Interviewer: The target is a DUF7344 domain-containing protein from Halegenticoccus, possibly just one domain of it. Its sequence is: MAAENSELSGRDEVNDVSELLSNPRRQYVVEALDASDGDSVELAALVDDVRELEAADSGGVTDDRTAVALELHHVHLPKLADIGVATYDADRKRVTPDRTRVADLLRAAKEAYRLLSSDA

The starting binder is a nanobody, numbered sequentially along its chain rather than by an antibody scheme: QVQLQESGGGLVQAGGSLRLSCAASGTISSSSPMGWYRQAPGKEREFVATITGERSPVYADSVKGRFTISRDNAKNTVYLQMNSLKPEDTAVYYCAVTKEDDPDFVYWGQGTQVTVSS

This is the structural model for those sequences.
């Protein structure tokens, strides 16, 4: 059944969404990737985009650029690569998103967030 | 040039604690990140923690909540307090220093062995 082969099973998608929701910065990374153009994105540009998104939500306050760069490089991009959302060339500092997977995961995460917020 | 000297490794029982230190000689900007990597036998070296200045720590998920990185810029020294140690934490721990705004590490220490017995 082609409809059953959404590339993530229900359990796998729940794990991927849970991984994304566990860290707000990782959510901003996925948002920035979804909004980006071209085949790949430089880490430096992604860092700037994430900092801009965070500043918009925090009234202009954002972390040091170097700290954000290190967290994306060591934590978030490897995690996103593990769940197949992107590939990260750490030597070249370039991220190649799977744009369908990025969009799908972002939609699923936003729906999960909406449900959690309405229960509060 | 920068030289890094790790200390504080050793043998500890699971659940125990160790505190690693890494003193840097030479000129290091207070804005240059300092951090720790580890390498278990037969595995690739993996990120553990880094800190920019004295207050911007970043941790691998596997150690978050158990390890605390801190830095004394006056002494050019970074520390890793390791609590609730598990046998999976057994590795050689390497100190590293990077350039500002460049996540690649520039200088590596020689490493200190941490062995966690079950």
């Amino acid at each position: 059944m082609a409809a059953e082969n959404s590339e993530l099973s229900g359990r796998d998608e729940v794990n991927d969404v849970s991984e994304l929701l566990s860290n707000p910065r990782r959510q901003y990374v996925v948002e920035a990737l979804d909004a980006s153009d071209g085949d790949s994105v430089e880490l430096a540009a992604l860092v700037d985009d994430v900092r801009e998104l965070e500043a918009a939500d925090s009234g202009g306050v954002t972390d040091d650029r170097t700290a954000v760069a290190l967290e994306l490089h060591h934590v978030h991009l490897p995690k996103l690569a593990d769940i197949g959302v992107a590939t990260y060339d750490a030597d070249r500092k370039r991220v190649t998103p799977d744009r369908t997977r990025v969009a799908d995961l972002l939609r699923a995460a936003k729906e999960a967030y909406r449900l959690l917020s309405s229960d509060a | 040039q920068v030289q890094l000297q790790e200390s504080g490794g050793g043998l500890v029982q699971a659940g125990g604690s160790l505190r690693l230190s890494c003193a840097a000689s030479g000129t290091i900007s207070s804005s240059s990140p300092m951090g720790w990597y580890r390498q278990a036998p037969g595995k690739e070296r993996e990120f553990v923690a880094t800190i920019t200045g004295e207050r911007s720590p970043v941790y691998a998920d596997s150690v978050k909540g158990r390890f605390t990185i801190s830095r004394d810029n006056a002494k050019n020294t970074v520390y890793l307090q390791m609590n609730s140690l598990k046998p999976e934490d057994t590795a050689v721990y390497y100190c590293a220093v990077t350039k500002e705004d460049d996540p690649d590490f520039v200088y590596w220490g020689q490493g200190t062995q941490v062995t966690v017995s079950s």

Where does it sit?

Designer: Mainly on the target helix carrying Thr66, Leu70, His73 and His74, with the target's Lys93 on a nearby strand. Every structure and outcome here is a computed prediction, with no assay behind it.

Interviewer: The first trial makes P33S in CDR1 and D101R in CDR3. The binder's Pro33 rests on target Thr66 and Leu70, and its Asp101 hydrogen-bonds to Thr66. Is it predicted to attach better?

Designer: No, less well, and it finds no reliable pose. Arginine may disrupt those hydrogen bonds, but the two substitutions can't be separated.

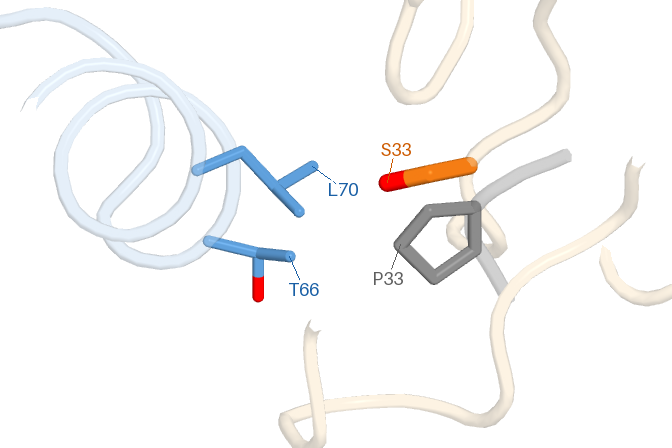
P33S beside target Thr66 and Leu70, with the old side chain gray, the new one orange and target residues blue. Each close-up shows one of several predicted models, with close polar atoms joined by dashes; a bond that most other predictions lack is treated as absent in the text.

Interviewer: Next come P103D and F105H in CDR3. Pro103 lies against target His73 and Lys93, while Phe105 has no lasting contact. Is predicted binding lost?

Designer: Yes, it declines, and the placement is uncertain. Putting a charge where proline packed may be costly.

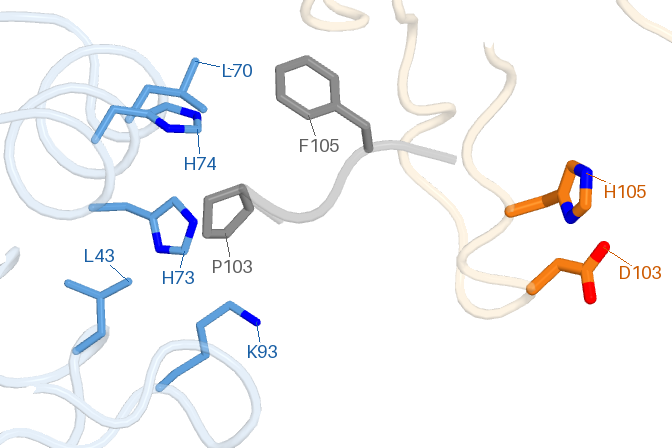
P103D and F105H, overlaid on the earlier pose, near target His73, His74 and Lys93.

Interviewer: Would ordering P103T with F105S, at those same positions, give me a better predicted binder?

Designer: No, a worse one, again without a dependable pose. Both side chains become more polar, which may weaken packing or unsettle the loop.

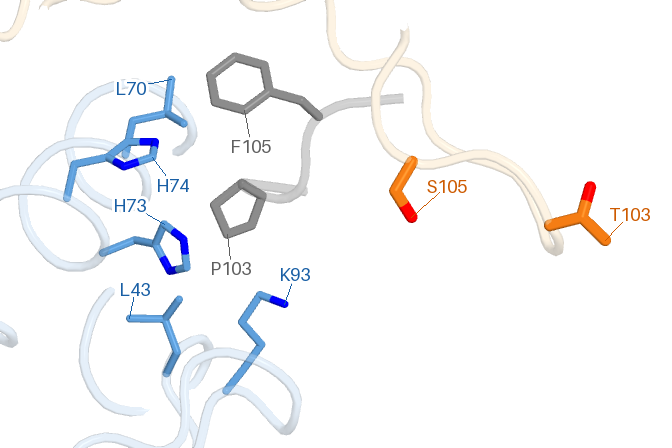
P103T and F105S, overlaid on the earlier pose, near target His73, His74 and Lys93.

Interviewer: Now P103V with S56R in CDR2, where Ser56 only grazes target Ala67. Is attachment expected to improve?

Designer: Yes, greatly, and this becomes the running best. Arg56 forms a salt bridge with target Asp63 and lies against Asp64. Val103 keeps proline's contacts, adds target Ala69 and Leu70, and makes a backbone hydrogen bond to His74. Charge pairing and nonpolar packing could both contribute; valine also has the backbone NH that proline lacks. Elsewhere, binder Asp61 pairs with target Arg26, though binder Glu54 comes near the like-charged Asp64.

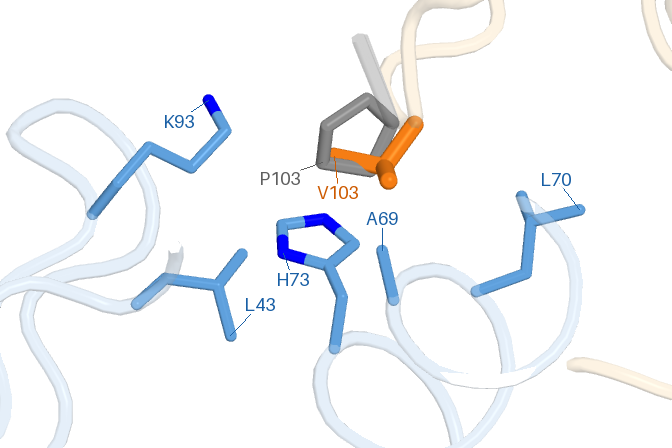
P103V among target Ala69, Leu70, His73 and Lys93.

Interviewer: From there, take P33K and D101E. Pro33 now rests on target Leu70, and Asp101 just brushes Thr66. Does modelled binding drop?

Designer: Yes, sharply, with no clear pose. A long, charged lysine may fit poorly beside leucine.

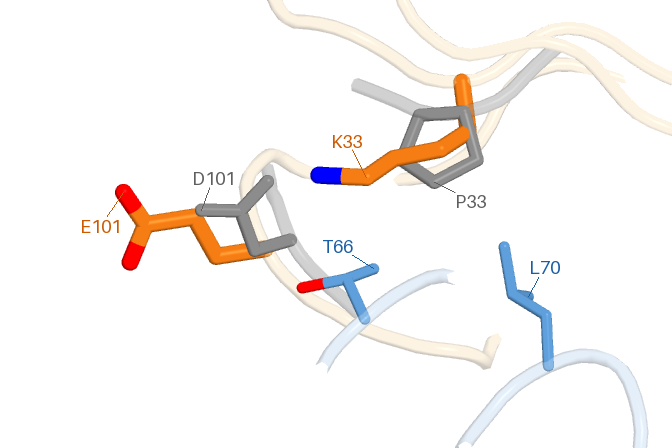
P33K and D101E near target Thr66 and Leu70.

Interviewer: What about P33A with D104W? Besides Pro33's contact, this replaces CDR3's Asp104, which hydrogen-bonds to target His73 and pairs with Lys93. A better order, by prediction?

Designer: No, a much worse binder, which can't be placed reliably. Tryptophan is bulky and cannot form the salt bridge, a plausible cause.

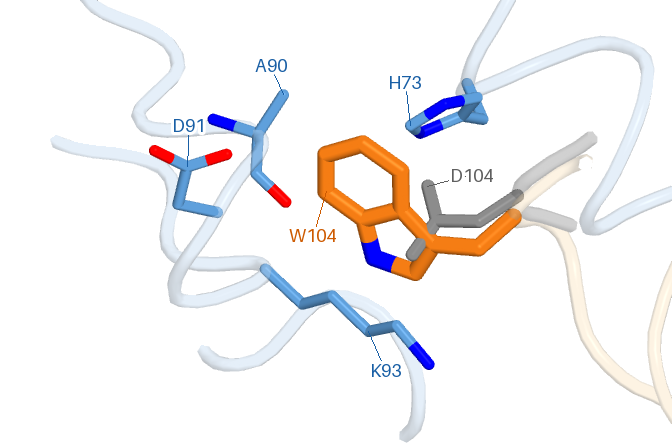
D104W near target His73, Asp91 and Lys93.

Interviewer: D104H replaces that aspartate too, alongside F105K. Phe105 now lies against target His74. Is the computed attachment stronger?

Designer: No, far weaker, and the pose is unresolved. Removing an acid and adding a positive charge probably suits the area around target Lys93 poorly.

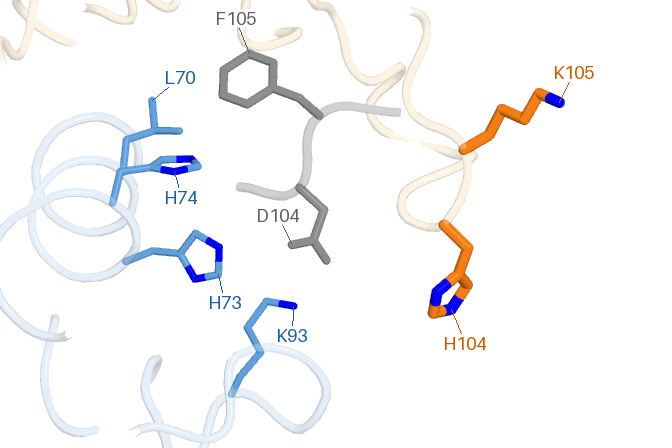
D104H and F105K, overlaid on the earlier pose, near target His73, His74 and Lys93.

Interviewer: R56N and V103Y replace the arginine paired with target Asp63 and the valine set against the helix. Is binding predicted to fall?

Designer: Yes, steeply. Asn56 loses the salt bridge and only skims target Asp64. Tyr103 keeps valine's contacts and even reaches target Leu43, so the lost charge pair is the likelier cause, although tyrosine could be crowded.

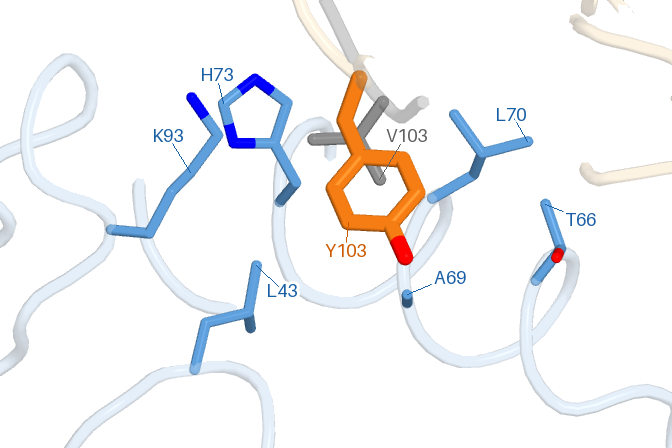
V103Y among target Leu43, Ala69, Leu70, His73 and Lys93.

Interviewer: Should I expect a better binder from V103E and F105H, replacing the side chains against target Leu70 and His74 respectively?

Designer: No, the prediction is much worse and gives no trustworthy pose. As with aspartate earlier, an acid at 103 may be hard to bury, but F105H accompanies both.

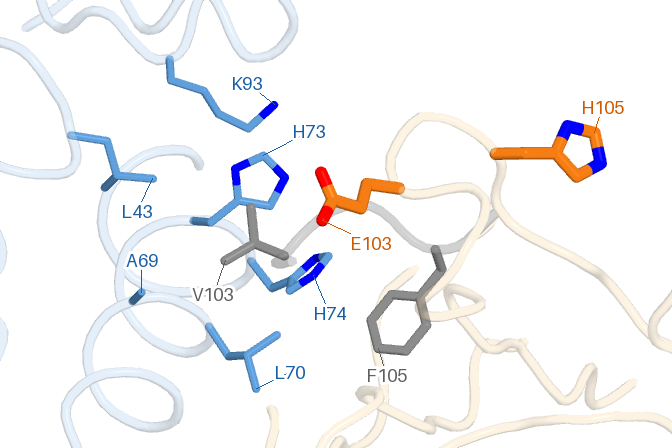
V103E and F105H, overlaid on the earlier pose, near target Leu70, His73, His74 and Lys93.

Interviewer: R56G and D104L change the partners of target Asp63 and Lys93. Does the modelled binder attach better?

Designer: No, much less well. Gly56 makes no lasting contact, and Leu104 merely leans on Lys93. The binder's Asp102 takes over pairing with that lysine, apparently too little to make up for two lost salt bridges.

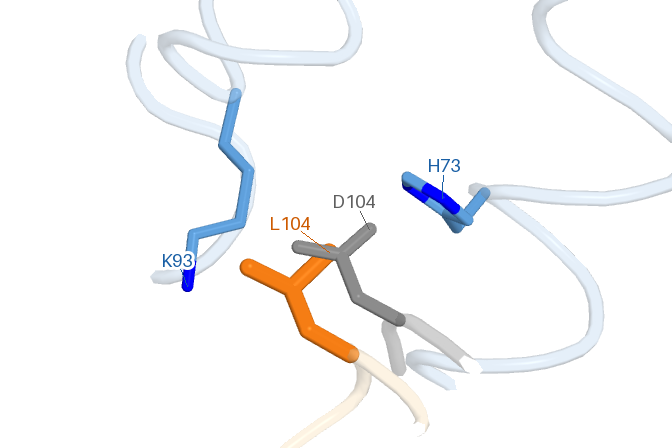
D104L beside target His73 and Lys93.

Interviewer: Next are P33S and, in CDR3, D102S. Pro33 rests on target Leu70, which Asp102 hardly touches. Is predicted binding lost?

Designer: No, it's gained, making this the running best. Ser33 lightly touches target Thr66 and Leu70, and Ser102 grazes Leu70. Those contacts don't explain the gain, though removing a charge beside leucine may help. P33S also appeared in the first trial, so its background or partner substitution seems to matter.

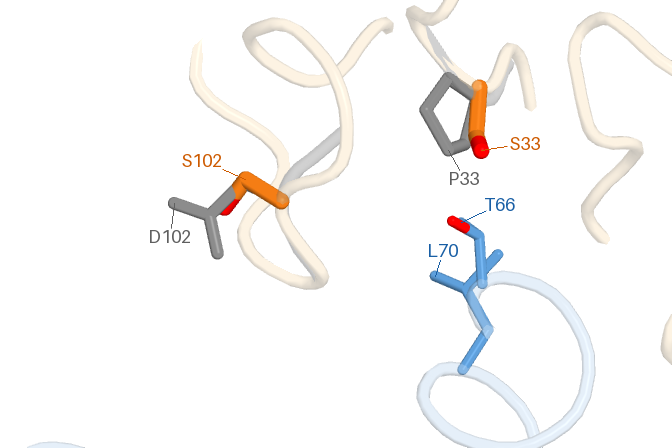
P33S and D102S near target Thr66 and Leu70.

Interviewer: On that design, R56S replaces the partner of target Asp63, and S102D the serine grazing Leu70. Would the predictions support ordering it?

Designer: No, it's a far worse binder. Ser56 only brushes target Asp64 and Ala67, Asp102 brushes Thr66 and Leu70, and binder Thr52 loses Ala67. The missing salt bridge is again a likely cause, though the restored acid may contribute.

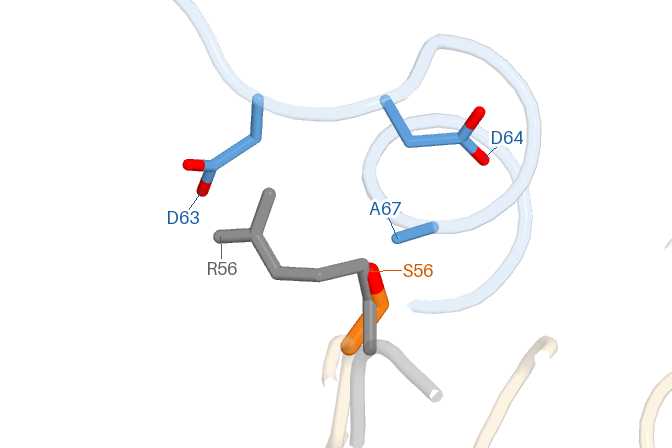
R56S near target Asp63, Asp64 and Ala67.

Interviewer: Consider Y59V in CDR2 with D104V. Tyr59 skims target Val75, and Asp104 pairs with Lys93. Is attachment predicted to improve?

Designer: No, it's much poorer, with no settled pose. Valine cannot pair with lysine, and the tyrosine might also support its own loop.

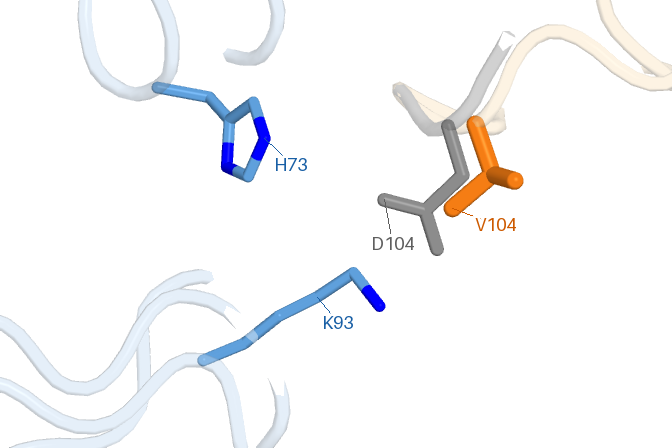
D104V beside target His73 and Lys93.

Interviewer: With S33G and V103I, we replace a light touch on target Thr66 and Leu70, and the valine against the helix. Does computed binding decline?

Designer: Yes. Gly33 has no stable contact. Ile103 packs on the same residues as valine but loses the backbone hydrogen bond to target His74, and binder Asp61 switches from target Arg26 to Lys79. The extra carbon, or glycine's flexibility, may shift the fit.

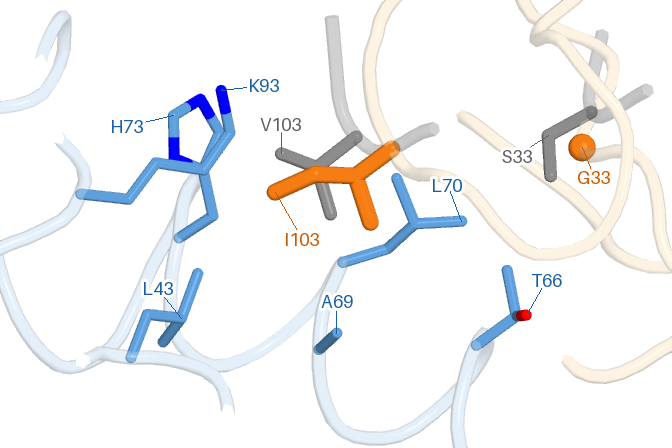
V103I and S33G near target Thr66, Ala69, Leu70, His73 and Lys93.

Interviewer: T50S changes a CDR2 threonine resting on target Leu70, and D104I changes Lys93's partner. Would that be a better predicted binder?

Designer: No, a worse one. Ser50 scarcely reaches Leu70, Ile104 only grazes target His73, and binder Val103 loses Lys93. Thinner packing and the missing salt bridge could each be responsible.

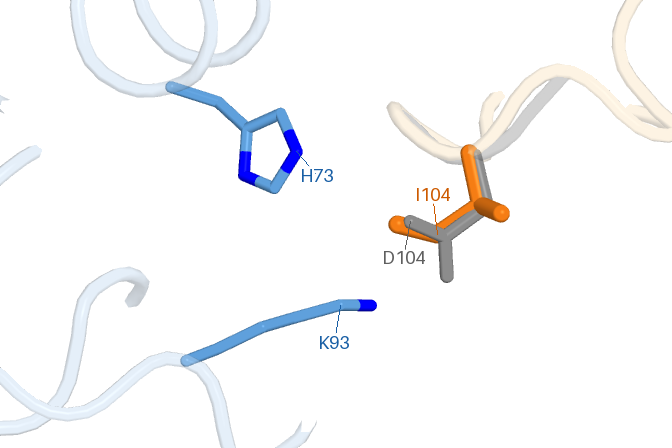
D104I beside target His73 and Lys93.

Interviewer: T50V and V103S both replace residues that contact target Leu70. Is the binder expected to attach better?

Designer: No, less well. Val50 still packs on Leu70. Ser103 keeps target His73 and the backbone bond to His74 but loses Ala69, Leu70 and Lys93, suggesting that the hydrogen bond needs nonpolar packing alongside it.

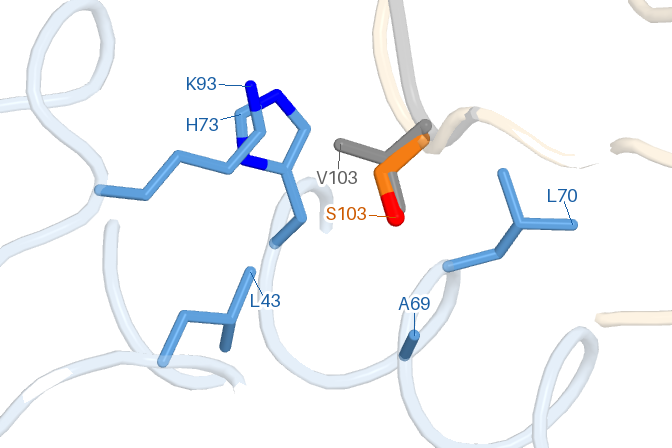
V103S among target Ala69, Leu70, His73 and Lys93.

Interviewer: S33P comes with T52S in CDR2. Ser33 brushes target Thr66 and Leu70, while Thr52 sits against Thr66 and Ala67. Is modelled binding lost?

Designer: Yes, it falls heavily. Pro33 packs on Leu70 again, but Ser52 makes only glancing contacts, and binder Val58 loses Ala67. Threonine's methyl may help seat CDR2, though reversing the substitution at 33 could also cost something.

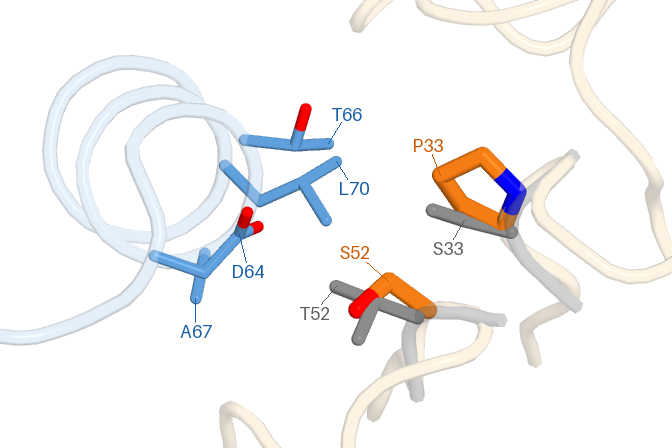
T52S and S33P near target Asp64, Thr66, Ala67 and Leu70.

Interviewer: And T50R with D104F, replacing the contact with target Leu70 and the salt bridge to Lys93? Would I be ordering a better binder?

Designer: No, one predicted to be far worse, with no convincing pose. Arginine probably crowds the leucine, and phenylalanine offers lysine no negative charge.

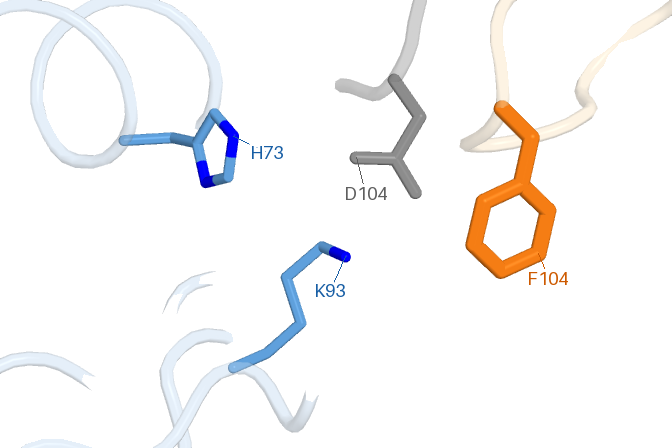
D104F, overlaid on the earlier pose, beside target His73 and Lys93.

Interviewer: Which design is best overall?

Designer: The one carrying P33S, S56R, D102S and P103V. It is predicted to bind far better than the start, with a confidently modelled interface. Its sequence is: QVQLQESGGGLVQAGGSLRLSCAASGTISSSSSMGWYRQAPGKEREFVATITGERRPVYADSVKGRFTISRDNAKNTVYLQMNSLKPEDTAVYYCAVTKEDSVDFVYWGQGTQVTVSS

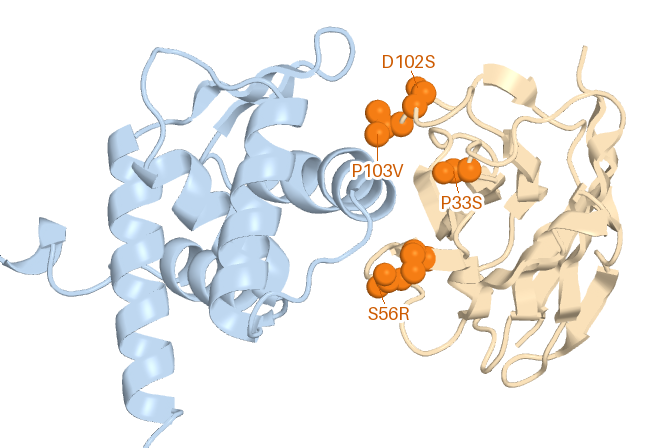
The final complex, with the target pale blue, the binder pale orange and side chains that differ from the start as orange spheres.

Interviewer: So what does this target want from a binder?

Designer: The predictions favor close packing along its helix, flanked by charge pairs. On the binder, that means a compact, nonpolar Val103 against target Ala69, Leu70 and His73, with its backbone bonded to His74. The binder's Thr50, Thr52 and Val58 cover the stretch from target Thr66 to Glu71, while its aromatic Tyr37, Phe47 and Phe105 meet His74. Small serines suit binder positions 33 and 102 as a pair.

For charges, they favor binder Arg56 opposite target Asp63 and binder Asp104 opposite target Lys93. Binder Asp61 also pairs with target Arg26, despite lying near Glu19.

They disfavor giving up the charge at 56 or 104, making 103 polar or larger, trimming the threonines to serine, and putting long, charged side chains beside target Leu70. Since substitutions always come in pairs here, each preference is an inference.